# Editing a minibinder against an LpdD-like chaperone-like domain

A helix-borne phenylalanine, with lysine, arginine and glutamate for neighbours, was the most distinctive residue of this site. It belonged to an LpdD-like chaperone-like domain-containing protein from Eubacteriales, the target of a 76-residue minibinder. All structures and binding effects described here were predicted by computer, and none was measured.

Target sequence: MITTTYGKDKYMIVIDALVTEQKGITLRITGGDSPHVGAVALAVPSLNAATGEKTCDVSLLTGPGHKDRFLAEKAADMICRQTGELVSATAGVHIDNATGSDLKVLIDNTVKAAELFLEKYLR

Starting binder: MTITVRYNYEALGEDSLYDILFYARAAVENALDDMGLDPSDFEIEFEELPDEDYSGKLEDFFDQVYSDVIEFIESQ

A model of the two together, with the target as the first chain:
């Protein structure tokens, strides 16, 4: 299991990644004020029918008001695109009074933690 | 119901277009979440404006998108 962390205090993001040889990647994304499980994303490698280029199709299971869905979606998509692997991600991140800027900071920190994972995975 | 986000990629400049649109969608849905609405009841459209018609800046863009959604919904 590979664990990466980025950010400070209530904006800290932790990614725990389980890598199975040739069988995809499972992520658990935690952080914020009350860590929990709020959203699940599945990113599947695909081809863009219009361009023929590699992409990922992301499916998201969550209810309204679970802002951590963006973290699960972004991390799963990014890692899927960079690795070509099927990626399952759960996110449980809550922050009181999250504005658009607060949400962007959390997503950016998730991206940074995911980039740290990719540096380890792609070596 | 359709929410239109107007942008200009060259003017906003620092992120990839994919990231700009991802963060903009997140800002729209965050505003809908805060209003107690279900984002699945909405379509989000992105309209690129010509450079001469656009004056926004990246530093304010996502908060402006958030605020614009609230104002739009309140006007309905």
């Amino acid at each position: 299991m590979i664990t990466t962390t980025y950010g400070k205090d209530k904006y800290m993001i932790v990614i725990d990644a389980l890598v199975t040889e040739q069988k995809g990647i499972t992520l658990r994304i935690t952080g914020g004020d009350s860590p929990h499980v709020g959203a699940v994303a599945l990113a599947v490698p695909s081809l863009n029918a219009a361009t023929g280029e590699k992409t990922c199709d992301v499916s998201l299971l969550t209810g309204p008001g679970h802002k951590d869905r963006f973290l699960a979606e972004k991390a799963a998509d990014m890692i899927c695109r960079q690795t070509g692997e099927l990626v399952s991600a759960t996110a449980g991140v809550h922050i009181d009074n999250a504005t658009g800027s607060d949400l962007k900071v959390l997503i950016d920190n998730t991206v940074k933690a995911a980039e740290l994972f990719l540096e380890k995975y792609l070596r | 119901m359709t929410i239109t986000v107007r942008y200009n990629y060259e003017a906003l400049g620092e992120d990839s277009l994919y990231d700009i649109l991802f963060y903009a969608r997140a800002a729209v849905e965050n505003a809908l979440d805060d209003m107690g609405l279900d984002p699945s009841d909405f379509e989000i459209e992105f309209e690129e404006l010509p450079d001469e018609d656009y004056s926004g800046k990246l530093e304010d863009f996502f908060d402006q998108v958030y605020s614009d959604v609230i104002e739009f919904i309140e006007s309905q």

In the starting model, the binder's first helix lay across that phenylalanine, Phe70. Binder Phe22 and Tyr23 met target Ile107, while binder Asp19, Glu29, Asp33 and Asp34 paired with target Lys74, Arg69 and Lys67. The second helix reached target Ser101 and Lys104. Each candidate was made from the best design so far and compared with it.

## Arg6Asn, Gly56Ala, Glu59Asp and Gln64Arg

With Arg6Asn, Gly56Ala, Glu59Asp and Gln64Arg, the candidate outperformed the starting design in silico, and all four edits were carried forward.

In the second helix, Glu59 had made no lasting contact, whereas the shorter Asp59 formed a salt bridge with target Lys104, despite lying near the like-charged Asp108. The other edited positions stayed off the target, but binder Asn30 and Tyr66 gained contacts with target Gly100. The new bridge was a plausible contributor, though it was not tested alone.

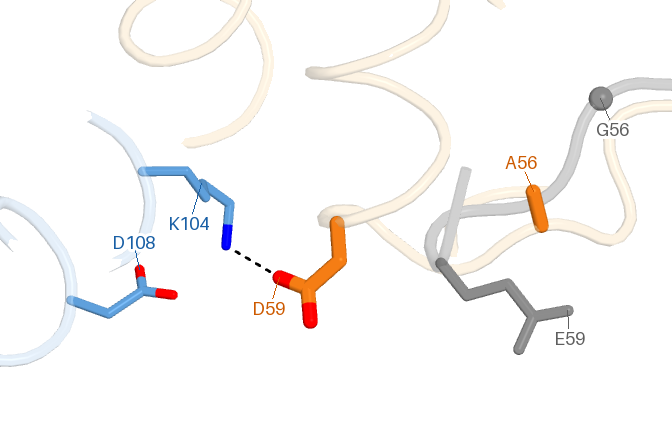
Glu59Asp and Gly56Ala near target Lys104 and Asp108, with the old binder laid onto the new pose, old side chains gray, new ones orange and target residues blue. Dashes in these pictures mark polar contacts in a single prediction; the text goes by what most predictions agree on, which may be fewer bonds.

## Phe22Asn, Tyr23Met and Leu58Asp

Phe22Asn, Tyr23Met and Leu58Asp together underperformed by a wide margin in silico, and no reliable binding pose emerged.

Phe22 had nestled among target Phe70, Glu73, Lys74 and Ile107. Tyr23 had rested against target Lys104 and Ile107 and hydrogen-bonded to Asp108, while Leu58 only grazed Lys104. Small, polar asparagine offers little nonpolar surface and methionine has no hydroxyl, so losing both rings probably stripped the interface of its core.

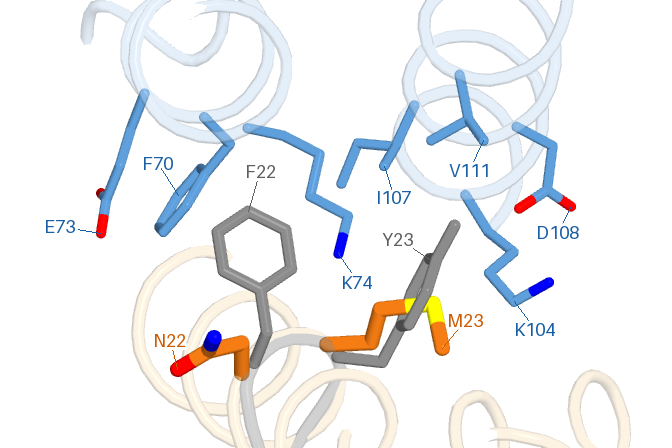
Phe22Asn and Tyr23Met laid onto the earlier pose, near target Phe70, Lys74, Lys104, Ile107 and Asp108.

## Asp15Glu and Asp63Glu

The candidate carrying Asp15Glu and Asp63Glu outperformed in silico and became the best design so far.

Loop position 15 had no consistent contact with either side chain. In the second helix, Asp63 had hydrogen-bonded to target Ser101, and Glu63 simply leaned against it. The contacts did not explain the gain, although glutamate generally suits a helix better than aspartate does.

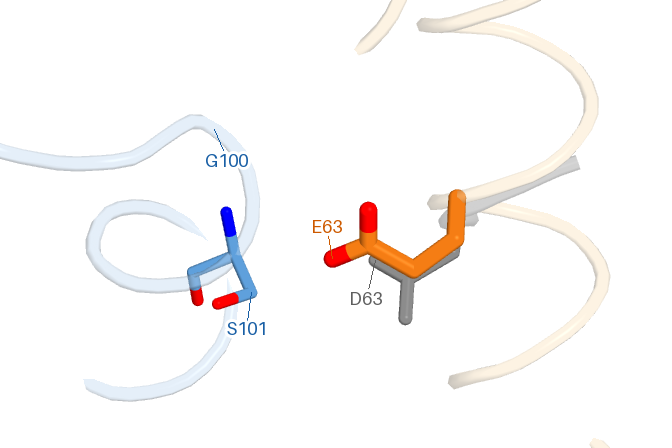
Asp63Glu beside target Gly100 and Ser101.

## Phe22His, Asp59Lys, Phe62Glu and Glu63His

Combining Phe22His, Asp59Lys, Phe62Glu and Glu63His gave a candidate that underperformed severely in silico and could not be placed with confidence.

Histidine put a smaller, more polar ring where Phe22 had met target Phe70 and Ile107. Lysine replaced the acid paired with target Lys104, and glutamate replaced the ring covering target Leu103 and Lys104. Any of these could have hurt, as might replacing Glu63 beside target Ser101.

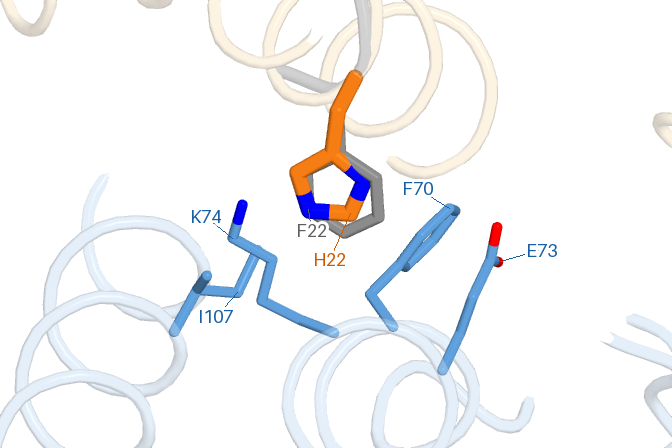
Phe22His laid onto the earlier pose, among target Phe70, Glu73, Lys74 and Ile107.

## Arg25Ala, Ala26Glu, Asp34Glu and Glu63Asp

Arg25Ala, Ala26Glu, Asp34Glu and Glu63Asp underperformed heavily in silico, leaving no trustworthy pose.

Arg25 had by then formed a salt bridge with target Glu73, which alanine could not supply. Ala26 had sat against target Phe70, where a larger, charged side chain probably fitted poorly. The remaining edits kept their charge but altered their reach toward target Lys67 and Ser101, respectively.

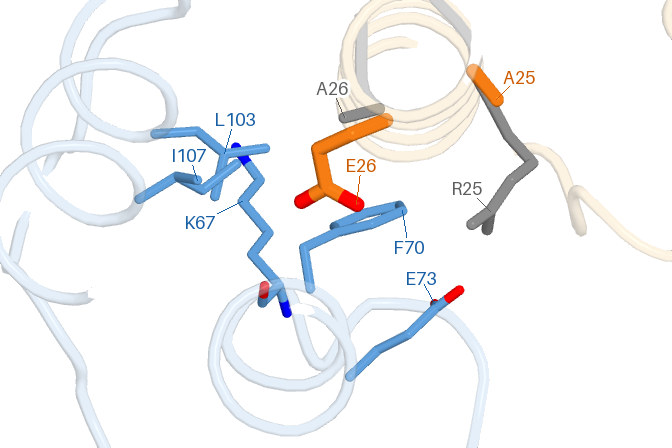
Ala26Glu and Arg25Ala laid onto the earlier pose, near target Lys67, Phe70, Glu73 and Ile107.

## Leu49Val and Pro50Ser

Leu49Val with Pro50Ser roughly matched the best design so far in silico and was not kept. Both positions lay in a binder loop that did not engage the target before or after, consistent with the lack of effect.

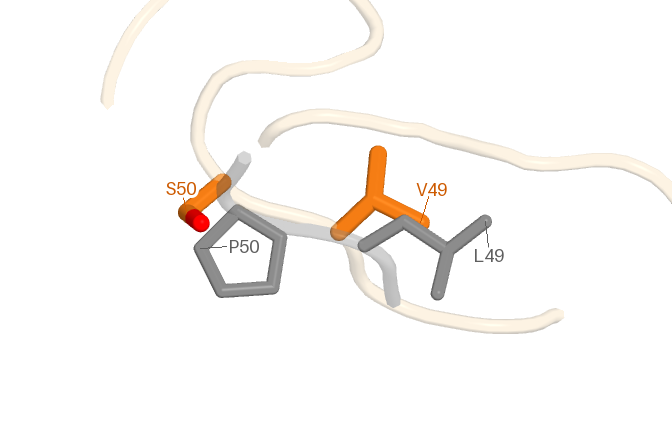
Leu49Val and Pro50Ser, with no target residue close enough to be drawn.

## Asp19Asn, Asp33Asn and Phe62Leu

The candidate with Asp19Asn, Asp33Asn and Phe62Leu greatly underperformed in silico, and its placement on the target was uncertain.

Asp19 had paired with target Lys74. Toward the other end of the first helix, Asp33 had paired with target Arg69 and hydrogen-bonded to the Gly65 backbone. Asparagine keeps their shape but removes the charge, so both anchors probably weakened. Leucine also offered less surface than Phe62 to target Leu103 and Lys104.

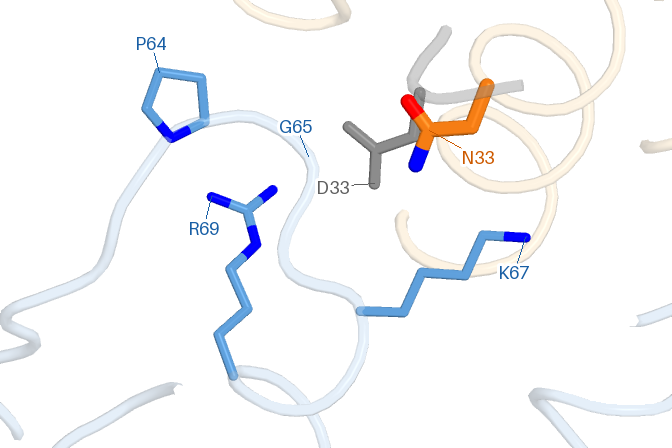
Asp33Asn near target Pro64, Gly65, Lys67 and Arg69.

## Glu29Asp and Phe62Ala

Glu29Asp plus Phe62Ala underperformed badly in silico.

Asp29 kept Glu29's contacts with target Arg69 and Phe70 and added a salt bridge to Lys67. Ala62, however, no longer reached target Leu103 or Lys104. The pose shifted, and binder Tyr23 lost its hold on target Lys104 and Asp108. This suggested that the Phe62 ring helped seat the binder, although the shorter acid could also have pulled it out of position.

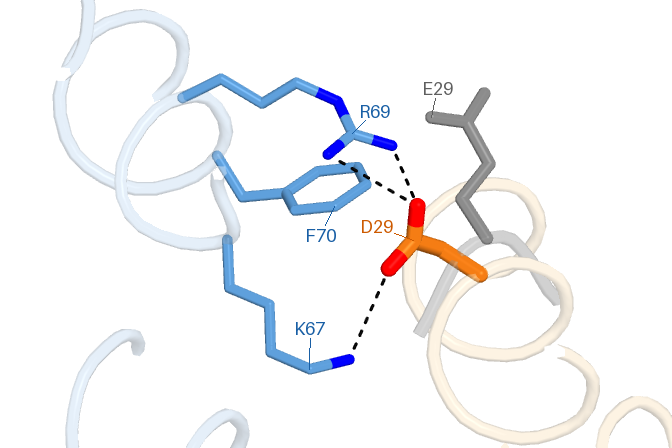
Glu29Asp beside target Lys67, Arg69 and Phe70.

## Pro39Gln and Tyr66Lys

Pro39Gln and Tyr66Lys produced a candidate that underperformed by a large margin in silico.

Loop residue Pro39 had only skimmed target Pro64 and Arg69, whereas Gln39 hydrogen-bonded to Arg69. In the second helix, Tyr66 had covered target Gly100, but Lys66 merely brushed Ser101. Hydrogen bonds from binder Tyr23 to target Asp108 and binder Asn30 to target Lys67 also disappeared. A flat ring may suit the exposed backbone at a glycine, and losing proline may have loosened the binder's loop.

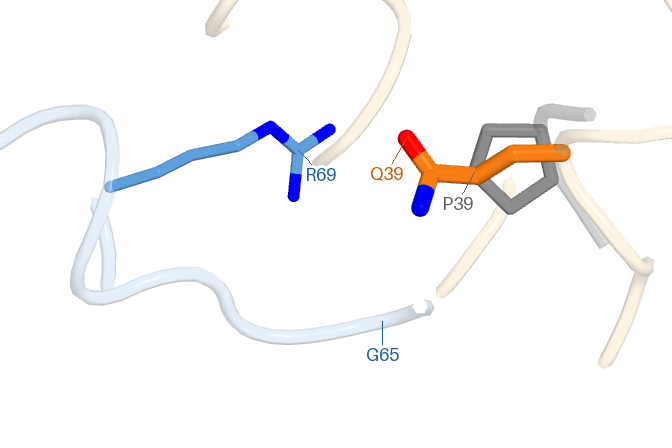
Pro39Gln near target Gly65 and Arg69, with the old binder laid onto the new pose.

## Phe22Trp, Glu29Ile, Leu58Tyr and Asp59Glu

Together, Phe22Trp, Glu29Ile, Leu58Tyr and Asp59Glu underperformed in silico.

Trp22 retained the same target neighbours as Phe22, so a larger ring appeared to fit. Ile29 still touched target Phe70 but could not pair with Arg69. Tyr58 made weaker contact with target Lys104 than Leu58 had, and Glu59 lost the bridge to that lysine. Binder Asn30 and Tyr66 also left target Gly100. The added nonpolar bulk apparently did not make up for these losses.

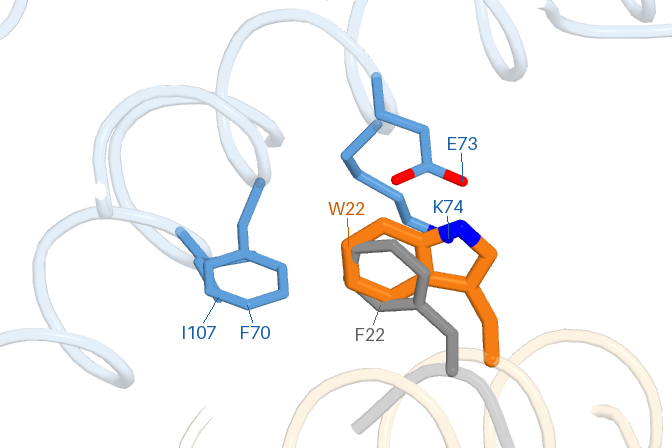
Phe22Trp among target Phe70, Glu73, Lys74 and Ile107.

## Tyr18Lys and Tyr66Phe

Tyr18Lys and Tyr66Phe left the in silico result about level, and neither was carried forward.

At the start of the first helix, Lys18 replaced tyrosine's hydrogen bond to target Asp77 with a salt bridge, but also lay against the positive Arg81, so attraction and repulsion may have cancelled. Phe66 covered target Gly100 as Tyr66 had, suggesting that the hydroxyl was dispensable.

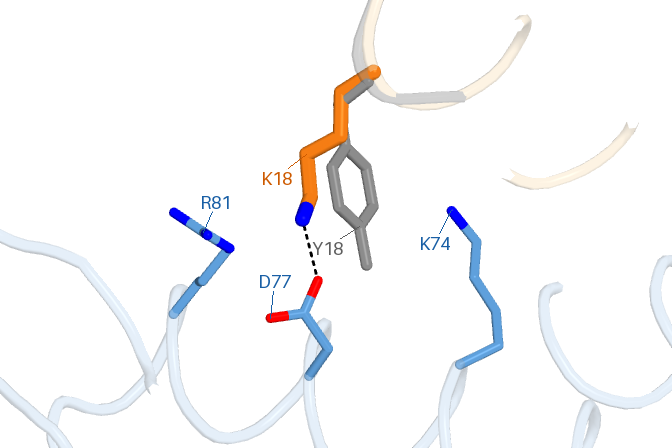
Tyr18Lys near target Lys74, Asp77 and Arg81.

## Glu29Arg and Leu58Gln

With Glu29Arg and Leu58Gln, the candidate underperformed sharply in silico.

Arg29 stayed against target Phe70 but exchanged the salt bridge to Arg69 for one to Glu73, which binder Arg25 had already served. Gln58 lost leucine's contact with target Lys104, and binder Asp59 lost its bridge there too. A positive charge was probably a poor match so near the target's Lys67 and Arg69.

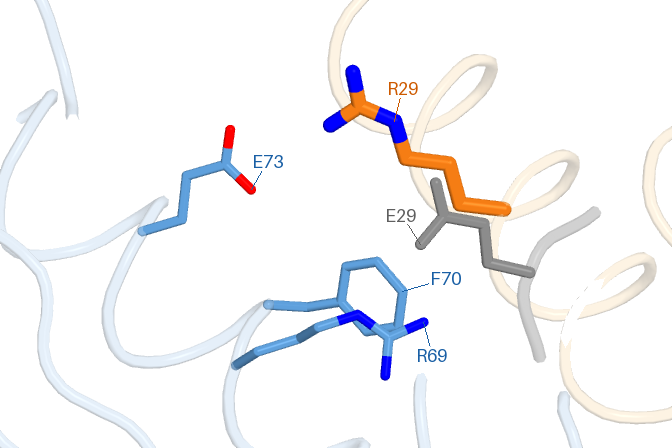
Glu29Arg beside target Arg69, Phe70 and Glu73.

## Tyr18Lys, Arg25Tyr and Glu29Asp

The combination of Tyr18Lys, Arg25Tyr and Glu29Asp strongly underperformed in silico.

Lys18 again paired with target Asp77 near Arg81, adding a hydrogen bond to the Cys56 backbone. Tyr25 gave up the bridge to target Glu73 and hardly reached Phe70. Asp29 kept its bridge to target Arg69, but binder Asp33 switched from Arg69 to Lys67, and binder Leu58 and Asp59 let go of target Lys104. Since Lys18 had been tolerated earlier, positions 25 and 29 were the likelier causes.

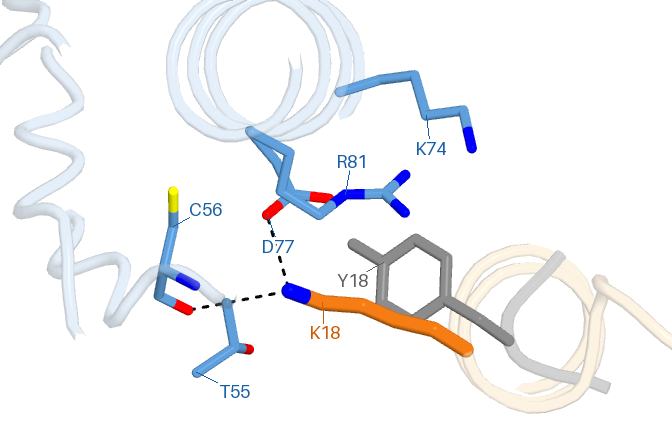
Tyr18Lys near target Cys56, Lys74, Asp77 and Arg81.

## Leu12Phe, Tyr18Glu and Ala24Gly

Leu12Phe, Tyr18Glu and Ala24Gly outperformed the best design so far in silico, and all three were kept.

Positions 12, in a loop, and 24, in the first helix, remained clear of the target. Glu18 dropped the hydrogen bond to target Asp77 without finding a new partner, and binder Leu58 lost its contact with target Lys104. The contacts offered no explanation for the gain, but indicated that neither interaction was essential.

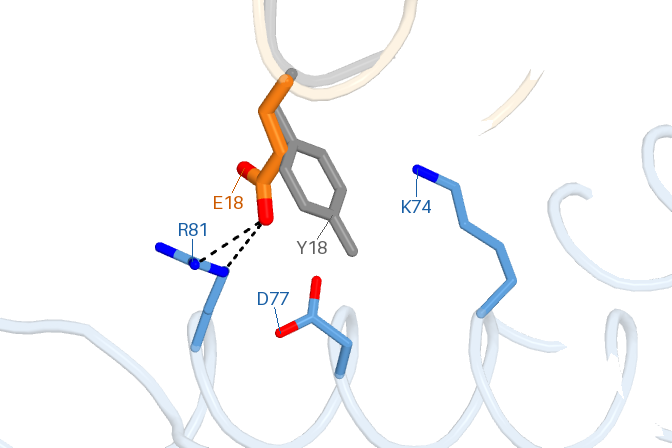
Tyr18Glu near target Lys74, Asp77 and Arg81.

## Glu18Gln, Ala26Arg, Pro39Ala and Glu63Phe

A candidate bearing Glu18Gln, Ala26Arg, Pro39Ala and Glu63Phe underperformed drastically in silico, with no dependable pose.

Glu18 had been free of the target, Pro39 had grazed target Pro64 and Arg69, and Glu63 now only grazed target Ser101. Ala26 alone had been in close contact, against target Phe70. Crowding by arginine was therefore a reasonable suspect, in line with the earlier glutamate at that position.

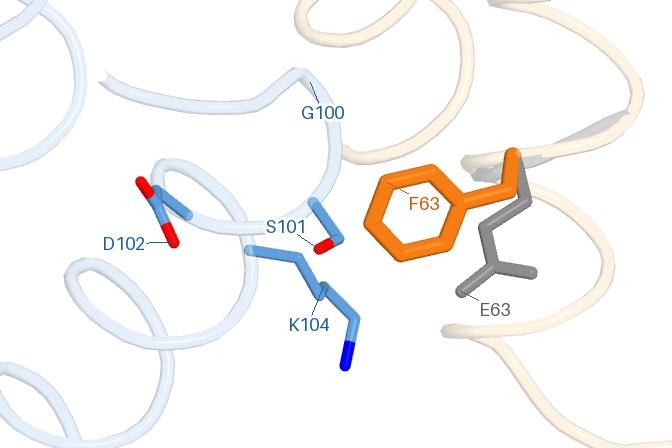
Glu63Phe laid onto the earlier pose, near target Gly100, Ser101, Asp102 and Lys104.

## Asp33Asn and Asp59Glu

Although chemically conservative, Asp33Asn and Asp59Glu underperformed by a wide margin in silico.

Asn33 lost both the salt bridge to target Arg69 and the hydrogen bond to the Gly65 backbone, leaving only glancing contacts. Glu59 kept its charge but again failed to bridge to target Lys104. Charge seemed to matter at position 33 and length at position 59, though their shares of the loss could not be separated.

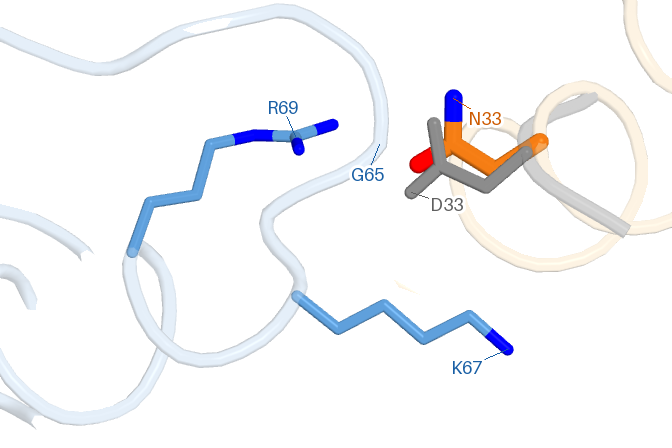
Asp33Asn beside target Gly65, Lys67 and Arg69.

## Glu18Tyr, Glu63Gln and Tyr66Gln

Glu18Tyr, Glu63Gln and Tyr66Gln underperformed in silico.

Tyr18 restored the hydrogen bond to target Asp77, Gln63 brushed target Ser101 as glutamate had, and Gln66 still met target Gly100. The contacts thus did not account for the decline. Removing negative charge opposite a lysine-rich surface, or losing the ring at position 66, may have contributed.

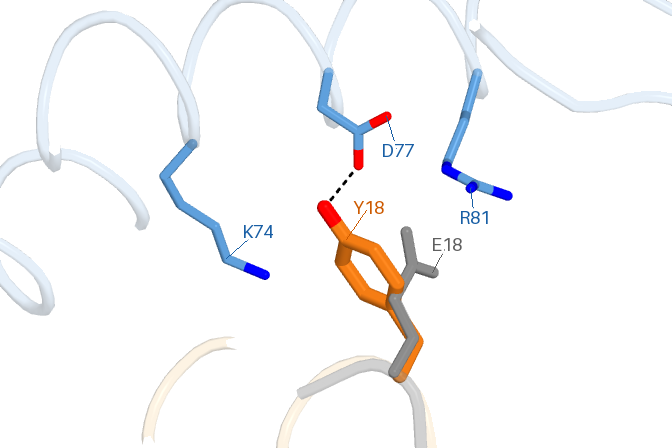
Glu18Tyr near target Lys74, Asp77 and Arg81.

## Arg25Lys and Glu29Gln

The candidate with Arg25Lys and Glu29Gln underperformed in silico.

Lys25 preserved the salt bridge to target Glu73. Gln29 remained against target Phe70, but its link to Arg69 became a hydrogen bond from a neutral amide. The lost charge pairing was the more apparent cost, although lysine may also have been an imperfect substitute for arginine.

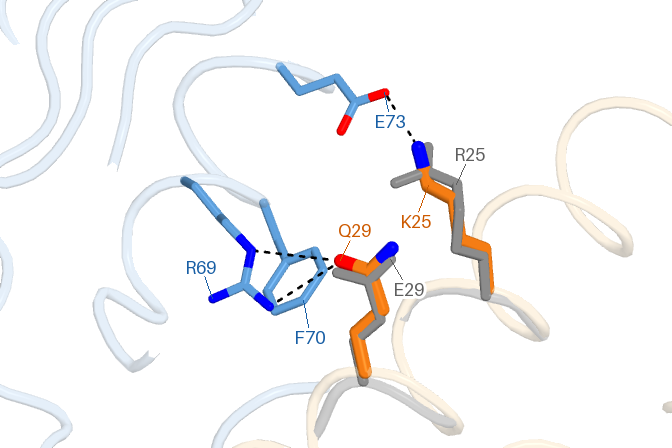
Glu29Gln and Arg25Lys beside target Arg69, Phe70 and Glu73.

## Arg25Thr, Asp33Gln and Asp34Gln

Arg25Thr, Asp33Gln and Asp34Gln underperformed severely in silico.

Thr25 touched target Phe70 but gave up the bridge to Glu73. Gln33 still lay against target Gly65, without the backbone hydrogen bond or the bridge to Arg69, and Gln34 lost hold of target Lys67. Neutral polar groups apparently could not stand in for this set of charges.

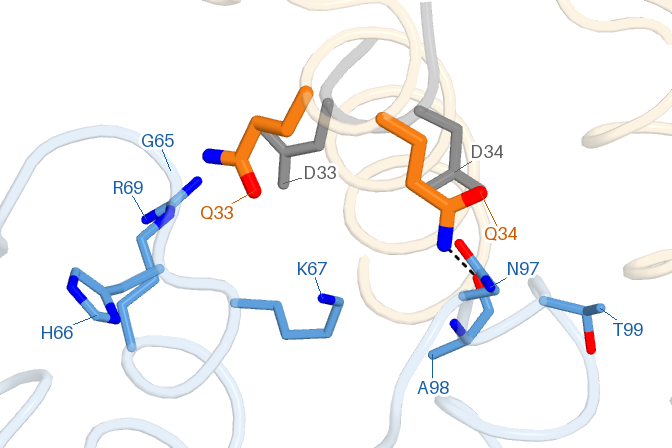
Asp33Gln and Asp34Gln near target Gly65, His66, Lys67, Arg69 and Thr99.

## The resulting design and what the target wanted

The best design overall carried Arg6Asn, Leu12Phe, Asp15Glu, Tyr18Glu, Ala24Gly, Gly56Ala, Glu59Asp, Asp63Glu and Gln64Arg. It far outperformed the starting binder in silico, with a confidently predicted interface.

Final binder: MTITVNYNYEAFGEESLEDILFYGRAAVENALDDMGLDPSDFEIEFEELPDEDYSAKLDDFFERVYSDVIEFIESQ

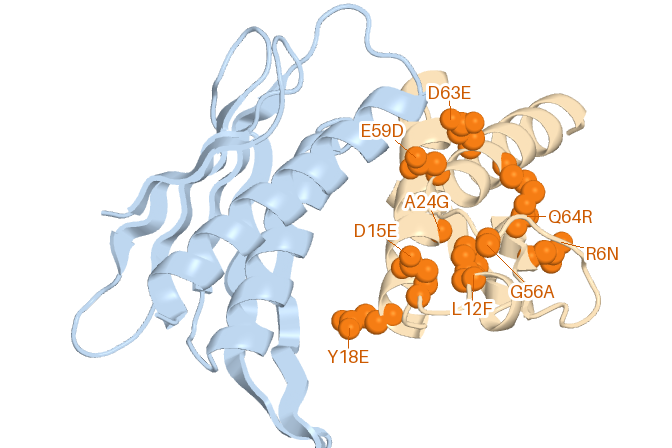
The whole final complex, with the target pale blue, the binder pale orange and side chains that differ from the start as orange spheres.

Because edits always came in groups, preferences at single positions remained inferences. The predictions favored an aromatic core, with binder Phe22 against target Phe70 and Ile107, Tyr23 reaching target Ile107 and Asp108, and Phe62 over target Leu103 and Lys104. They also favored a small residue at binder position 26, facing target Phe70, and a ring at position 66, over target Gly100.

Around that core, they favored matched charges of suitable length: binder Asp19 for target Lys74, Arg25 for Glu73, Glu29 and Asp33 for Arg69, Asp34 for Lys67, and Asp59 for Lys104. Binder Asn30, which was never edited, added hydrogen bonds to target Lys67 and the Gly100 backbone. Position 18 needed no contact with the target, and loop positions 49 and 50 tolerated change.

The changes to avoid, on these predictions, were shrinking the core rings or making them polar, putting a large charged residue at position 26, neutralizing or reversing the paired acids, and lengthening Asp59.